Antibody design against eukaryotic translation initiation factor 1b

Target, whose residues carry no prefix: MSTIQNLQSFDPFADATKGDDLLPAGTEDYIHIRIQQRNGRKTLTTVQGIADDYDKKKLVKAFKKKFACNGTVIEHPEYGEVIQLQGDQRKNICQFLLEVGIVKEEQLKVHGF

Starting antibody Fv, with heavy (H:) and light (L:) chains each numbered sequentially: VH: QVQLVQSGAEVKKPGSSVKVSCKASGGTLRESKVSWVRQAPGQGLEWMGWILQIIDNANYAQKFQGRVIITADESSNTAYMELNSLKSEDTAVYYCAKMIAIRDYDSGEYLGPVLGIWGQGTMVTVSS VL: DIVLTQTPLSLPVSLGDQASISCRSSQSLVDSLGNTYLHWYLQKPGQSPKLLIYKASNRFSGVPDRFSGSGSGTDFTLKISRVEAEDLGVYFCSQDINHDSYTFGAGTKLELK

Computed backbone of the complex, before any changes:
């Protein structure tokens, strides 16, 4: 997969009636980048699955500075530490992670395109 | 163009430590992985680890885990590799190498990362 | 761990000869998107390694077109169409399919007969 495709809409921030995660077995090996656009005007981007040996708080600090946005690390009951950024940062995050060598393109799954 | 200049040759006794520096000019090391690779006399190349300074993150080859410390100093644009508890088999030339992200000009595809920029090497000799 | 086996270990040539150097990997170096993570370096005597070929077949900037790389999966070849004196030295293949580490072949010394 040379680019991220919209194979299926995954929205982990959808209501509980879609609580079953459609992620196939072994998807924990991927970096998932999701957008949430809730009622109102707030857009959030989440980054899930970055390896534990990377410090997510320092990574968020770098993202906030480079993308001029707010951000934090949140604890998700199923996914562990998840990076949350204000705005639609999907393109910015993909470019950063690839350029600095944290991920390979095959490891990225971008949802909500 | 980024250039990497390493500290000079060192002679060390077994059990001691060495710290090799790698200073960049013509660009910053902050947003790039900087790897350390060594080469024993007459032998091949052996990767030791990298640092990615922008997130203050280092990763080490299992063989060197516990003996190597890789750091960087942004103000001096310099990366360091410290190898502890030296043994005679640690006699080698130690290189720093900067990762570059290559982009295909025609397609725009990211083709890196690769170890594209290397320092001149630092000979470390461990003998009694 | 992924082992790279280079053959031959020593390759005597005359200037103007075609040279061919093999690298075999213990595991596939091709990802699910078709990207190949096999690279070639030249180390001239007394010098640091210099990148020649990345991702099996792409020449790095400034590398003459007499150098070509080919192969996929586990078997890779570096060819020099007409050896010049400046091409003498040790050639290494390397791999980084697991994006946080590298391994290198033992090297092939290209030397005059």
């Amino acid at each position: 997969m040379s680019t991220i495709q919209n194979l299926q809409s995954f929205d982990p921030f959808a209501d509980a009636t879609k609580g079953d995660d459609l992620l196939p077995a072994g998807t924990e090996d991927y970096i998932h980048i999701r957008i949430q656009q809730r009622n109102g005007r707030k857009t959030l981007t989440t980054v899930q699955g970055i390896a534990d040996d990377y410090d997510k708080k320092k990574l968020v600090k770098a993202f906030k500075k480079k993308f001029a946005c707010n951000g934090t690390v949140i604890e998700h009951p199923e996914y562990g530490e998840v990076i949350q950024l204000q705005g639609d940062q999907r393109k910015n995050i993909c470019q950063f992670l690839l350029e600095v060598g944290i991920v390979k393109e095959e490891q990225l799954k971008v949802h909500g395109f | 163009q980024v250039q990497l200049v390493q500290s000079g040759a060192e002679v060390k006794k077994p059990g001691s430590s060495v710290k090799v520096s790698c200073k960049a000019s013509g660009g910053t090391l902050r947003e790039s992985k900087v790897s350390w690779v060594r080469q024993a006399p007459g032998q091949g190349l052996e990767w030791m680890g990298w640092i990615l300074q922008i997130i203050d993150n280092a990763n080490y080859a299992q063989k060197f885990q516990g003996r190597v410390i890789i750091t960087a100093d942004e103000s001096s644009n310099t990366a360091y590799m410290e190898l502890n508890s030296l043994k005679s088999e640690d006699t080698a030339v130690y290189y720093c190498a900067k990762m570059i992200a290559i982009r295909d000009y025609d397609s725009g595809e990211y083709l890196g990362p690769v170890l594209g920029i290397w320092g001149q090497g630092t000979m470390v000799t461990v003998s009694s | 761990d992924i082992v790279l086996t280079q053959t031959p270990l020593s390759l005597p040539v005359s200037l103007g000869d075609q040279a061919s150097i093999s690298c075999r990997s213990s595991q596939s170096l091709v990802d699910s998107l078709g990207n190949t993570y096999l690279h070639w370096y030249l180390q001239k005597p007394g010098q640091s390694p210099k990148l020649l070929i990345y991702k099996a077949s792409n020449r790095f900037s400034g590398v003459p077109d007499r150098f070509s790389g080919s192969g996929s999966g586990t078997d890779f070849t570096l060819k020099i169409s007409r050896v010049e004196a400046e091409d003498l030295g040790v050639y290494f293949c390397s791999q980084d399919i697991n994006h946080d580490s590298y391994t290198f072949g033992a090297g092939t010394k290209l030397e005059l007969k």

All structures and effects on binding here are computed predictions, not measurements.

Q: Is the H:Y110H, L:D96Y mutant predicted to weaken or strengthen association with the target?

A: Weaken it. In the starting design, the first reference, H:Y110 in CDR-H3 rests against L98, and L:D96 in CDR-L3 makes a backbone hydrogen bond with K104. The mutant cannot be placed reliably, so its contacts are unknown and either edit could be responsible.

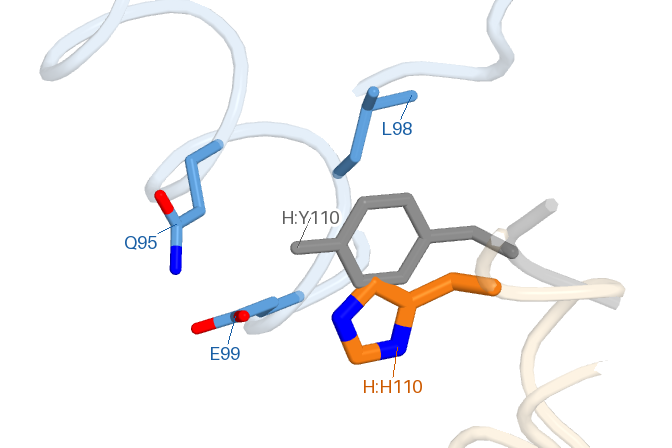
H:Y110H overlaid on the earlier pose near Q95, L98 and E99, with the old side chain gray, the new one orange and target residues blue. Each close-up shows one of several predicted models, with close polar atoms joined by dashes; only those that persist from model to model count as bonds in the text.

Q: Judge the H:K33R, H:Y110S mutant: does predicted binding drop?

A: Yes, it drops, and the docking becomes uncertain. H:K33 in CDR-H1 lies against G101 and hydrogen-bonds to its backbone. Arginine's broader tip may fit poorly there, or serine may offer L98 too little nonpolar surface.

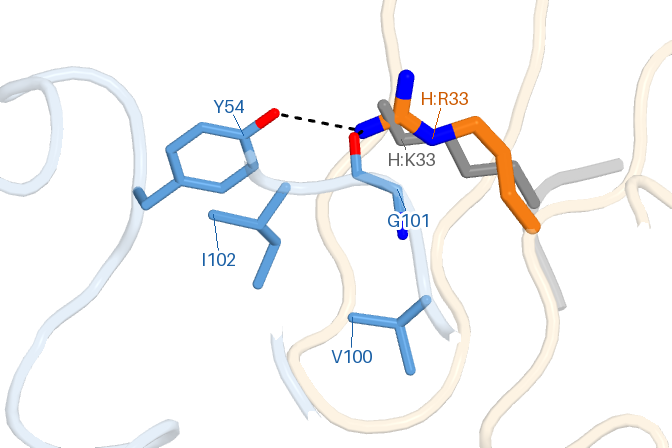
H:K33R with Y54, V100, G101 and I102.

Q: Is the H:K33I, H:D56I, L:L33P mutant predicted to improve on the reference?

A: No, it is a step backward, with no dependable binding geometry. Isoleucine can reproduce neither the H:K33 side-chain hydrogen bond nor the salt bridge from H:D56 in CDR-H2 to K58. Proline may also distort CDR-L1, where L:L33 leans on E105 and E106.

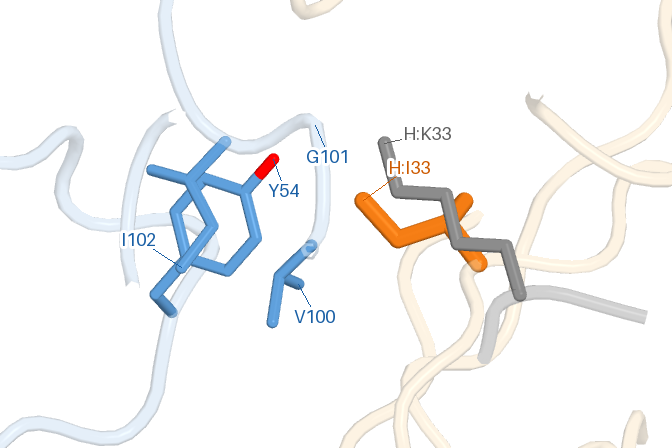
H:K33I with Y54, V100, G101 and I102.

Q: Should the H:K33R, L:L33G mutant bind more weakly or more strongly in the model?

A: More weakly, and its placement is unresolved. Glycine removes the side chain covering E105 and E106, while arginine alters the contact with G101. Both positions may be sensitive, but neither is changed alone. The starting design remains the reference.

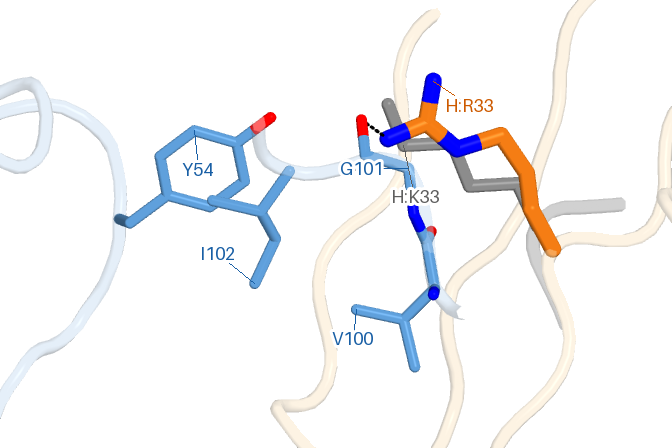
H:K33R beside Y54, V100, G101 and I102.

Q: Consider the H:A58I, L:N98T mutant: does computed binding fall?

A: No, it climbs sharply, and this becomes the reference. Neither new residue, in CDR-H2 and CDR-L3 respectively, touches the target consistently, and L:N98 only grazed K104. Elsewhere, H:I55 gains contact with I102, while H:W50 loosens from Y54 and L:D96 loses its bond to K104. These contacts hardly explain so large a gain; an indirect effect on loop shape is possible.

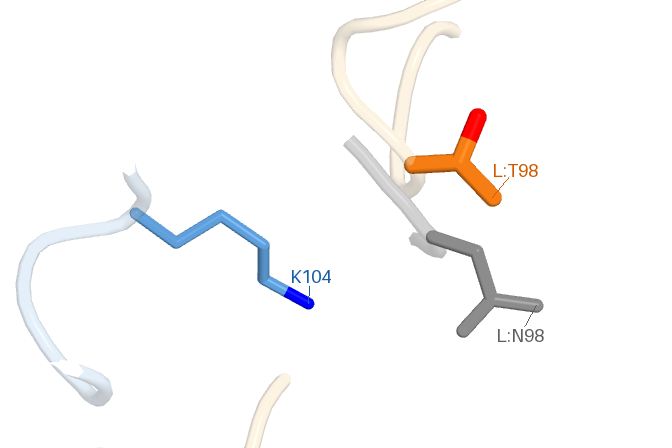
L:N98T with K104.

Q: Is the H:N57A mutant expected to be an improvement on the reference?

A: Yes, an improvement, and it is carried forward. This CDR-H2 position sits against Y54 both before and after. The amide is evidently dispensable, and a small nonpolar methyl may suit the aromatic ring better.

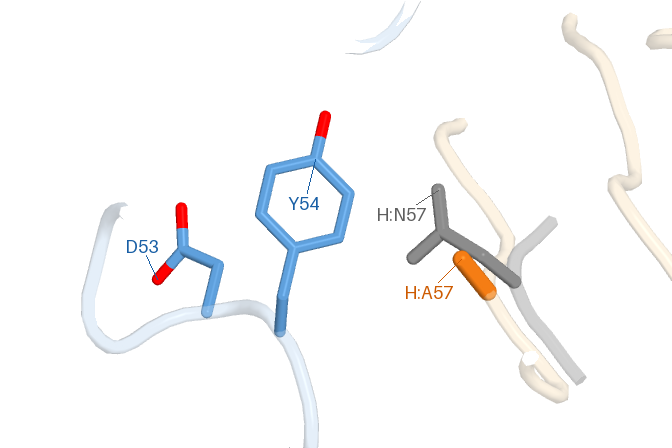
H:N57A with D53 and Y54.

Q: Does the H:L111T, L:D100F mutant weaken or strengthen the predicted association?

A: It weakens it greatly. H:111 in CDR-H3 makes no lasting target contact as either residue. L:D100 in CDR-L3 makes none either, but phenylalanine reaches D53 and Y54. Added contact need not help: the ring may crowd this edge or shield D53 from water.

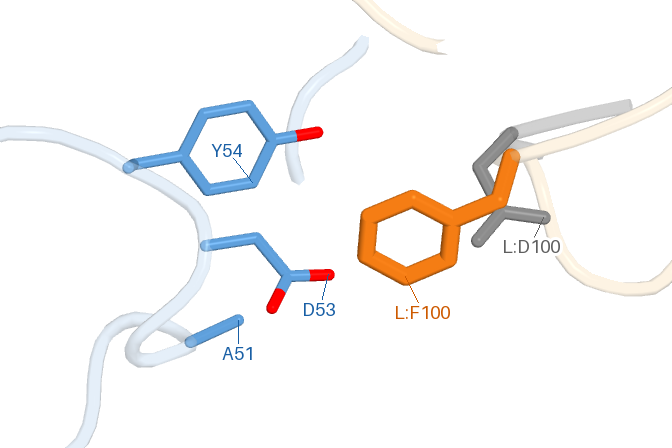
L:D100F near A51, D53 and Y54, with the old binder overlaid on the new pose.

Q: Judge the H:W50H, L:I97V mutant: does modelled binding decline?

A: Yes, it declines. CDR-H2 loses the faint touch of H:W50 on Y54, and CDR-L3 loses the backbone hydrogen bond from L:I97 to K104. L:D96 picks up a backbone bond and salt bridge with K104, but L:H99 stops packing against V103 and K104. The smaller side chains may support these loops less well.

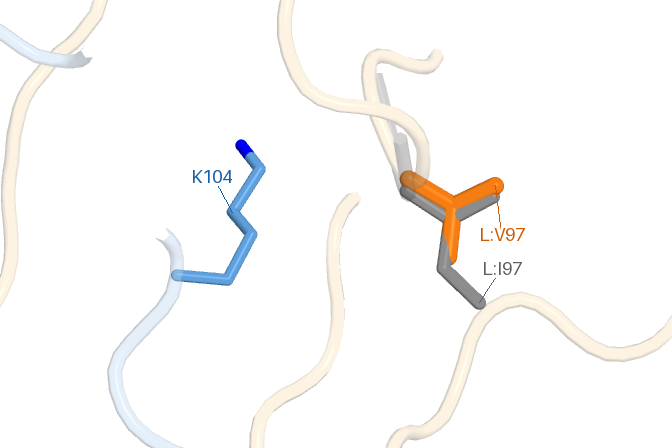
L:I97V with K104.

Q: Is the H:R103K mutant predicted to surpass the reference?

A: No, it is roughly equal, and the edit is not kept. Arginine in CDR-H3 only brushes Q95 and E99, and lysine makes no persistent contact. With the charge preserved, there seems little to lose.

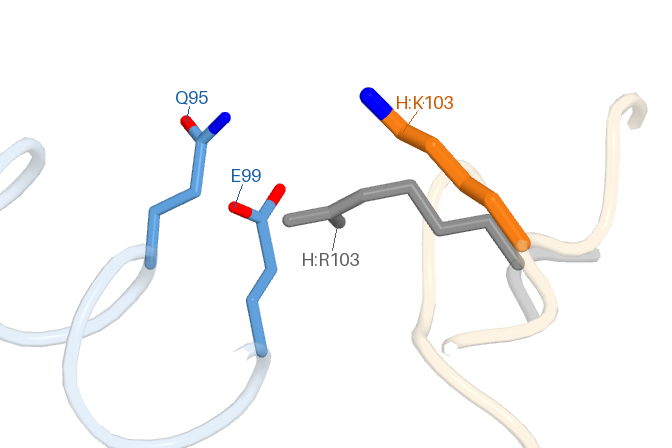
H:R103K with Q95 and E99.

Q: Is association expected to be weaker or stronger for the L:H99P, L:D100F mutant?

A: Much weaker. L:H99 in CDR-L3 nestles against V103 and K104 and hydrogen-bonds to the V103 backbone, whereas proline here merely skims Y54. The backbone bond to K104 passes from L:I97 to L:D96. Phenylalanine again meets D53 and Y54, and its presence in two large losses makes it the likelier cause.

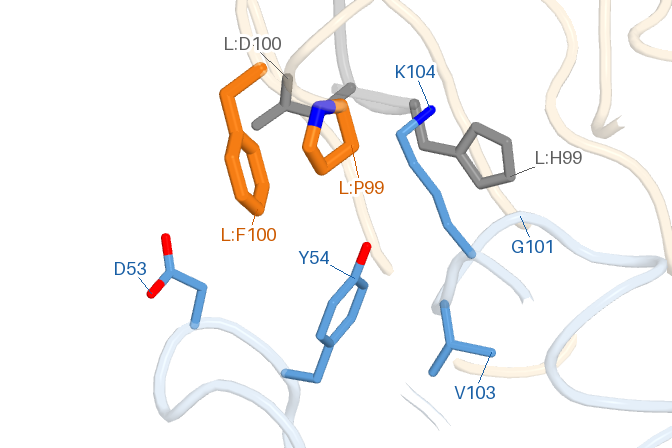
L:H99P and L:D100F with D53, Y54, G101, V103 and K104.

Q: Assess the H:D56E, H:A101V, L:H99P mutant: does predicted binding drop?

A: No, it rises, giving a new reference. Glutamate preserves the K58 salt bridge, and valine in CDR-H3 makes fuller contact with E99 than alanine does. With L:D100 intact, proline gives up histidine's hydrogen bond but settles against I102, V103 and K104, a plausible match for its nonpolar ring. L:D96 takes over from L:I97 at K104 and adds a salt bridge, while a like-charge approach between H:E109 and E105 disappears. No single edit can be credited.

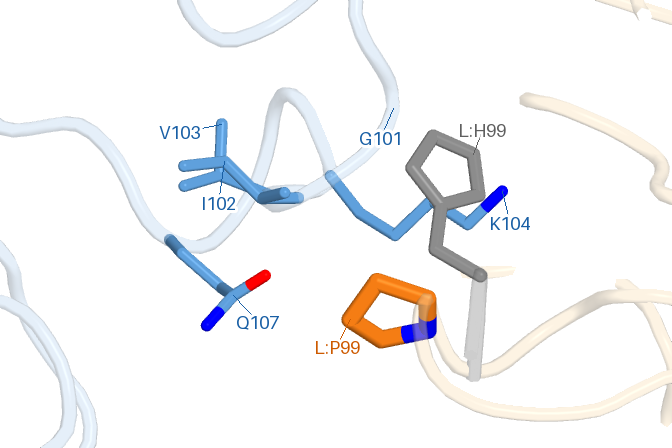
L:H99P near G101, I102, V103, K104 and Q107, with the old binder overlaid on the new pose.

Q: Is the L:D31S, L:L33Y, L:Y37K mutant a predicted improvement on the reference?

A: No, it is a long step backward, and the pose shifts. In CDR-L1, serine removes a like charge near E106, and the new tyrosine reaches D29, Y30, E106 and Q107. Lysine bridges to E106 but puts positive charge beside K104, where L:Y37 used to pack. L:S32 loses its hydrogen bonds to E106, as does H:Y110 to the L98 backbone. New heavy-chain contacts with Y54, K58 and I102 apparently cannot compensate.

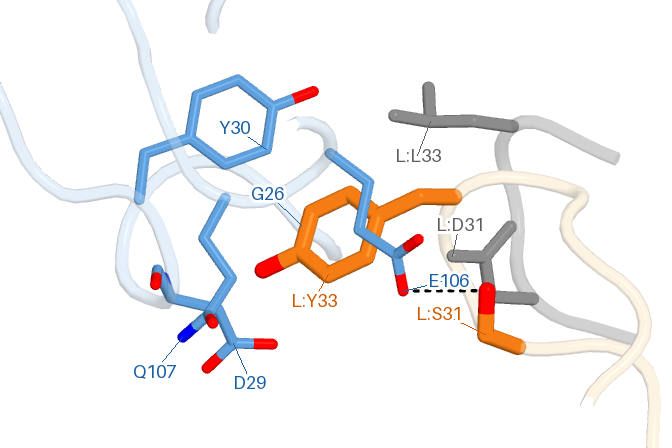
L:L33Y and L:D31S near G26, D29, Y30, E106 and Q107, with the old binder overlaid on the new pose.

Q: Does the H:E31P mutant loosen or tighten the modelled association?

A: It loosens it severely, leaving no trustworthy pose. H:E31 in CDR-H1 lies along K66 and forms a salt bridge with it. Proline removes the charge and restricts the backbone, and either effect could account for the loss.

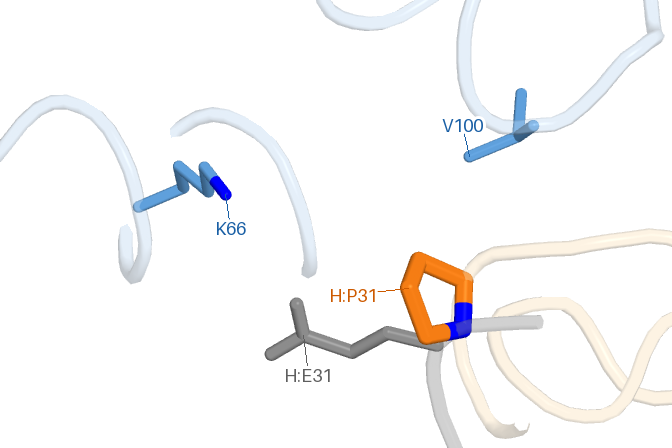
H:E31P with K66 and V100.

Q: Judge the H:Y110V, H:P113T mutant: does computed binding go down?

A: No, it goes up, and both CDR-H3 edits are kept. Valine gives up the hydrogen bond to the L98 backbone but still packs there. Since histidine and serine appeared in weaker mutants, nonpolar character may matter more than size. Threonine, like proline, only skirts the target around L98 and E99, while H:R103 now settles against E99. The two edits' contributions cannot be separated.

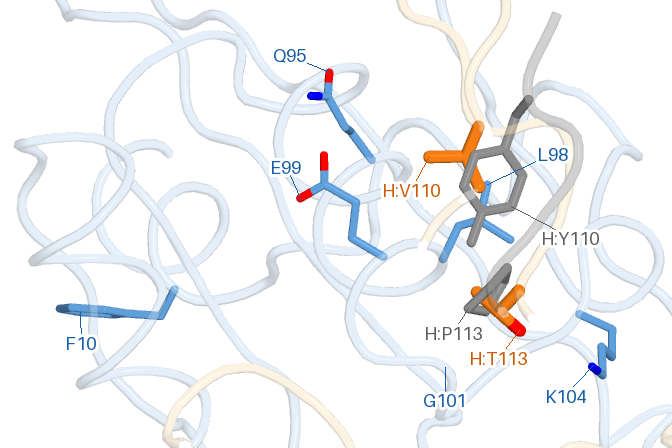
H:Y110V and H:P113T with F10, Q95, L98, E99, G101 and K104.

The best design, predicted to bind far better than the start, carries H:D56E, H:N57A, H:A58I, H:A101V, H:Y110V, H:P113T, L:N98T and L:H99P: VH: QVQLVQSGAEVKKPGSSVKVSCKASGGTLRESKVSWVRQAPGQGLEWMGWILQIIEAINYAQKFQGRVIITADESSNTAYMELNSLKSEDTAVYYCAKMIVIRDYDSGEVLGTVLGIWGQGTMVTVSS VL: DIVLTQTPLSLPVSLGDQASISCRSSQSLVDSLGNTYLHWYLQKPGQSPKLLIYKASNRFSGVPDRFSGSGSGTDFTLKISRVEAEDLGVYFCSQDITPDSYTFGAGTKLELK

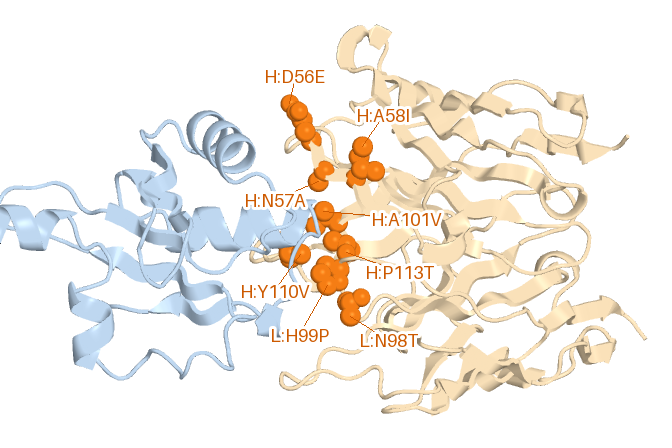
The final complex, with the target pale blue, the binder pale orange and side chains that differ from the start as orange spheres.

The predictions favor a nonpolar center ringed by complementary charges. H:L52, H:I54, H:I55 and H:M99 cover the patch formed by L59, A62, F96 and V100 through I102. Compact nonpolar side chains suit H:57 against Y54, H:101 against E99, H:110 against L98 and L:99 against I102 through K104. Acidic residues at H:31, H:56 and L:96 pair with K66, K58 and K104, while H:R103 pairs with E99 and H:K33 bonds to the G101 backbone. In CDR-L1, L:S32 and L:N35 hydrogen-bond to E106 and E105, supported by packing from L:L33 and L:Y37.

The predictions disfavor proline at H:31. On the less certain evidence of combined edits, they also argue against an aromatic ring at L:100, polar replacements at H:110, losing the acid at H:56, replacing H:K33 or L:L33, and placing positive charge beside K104.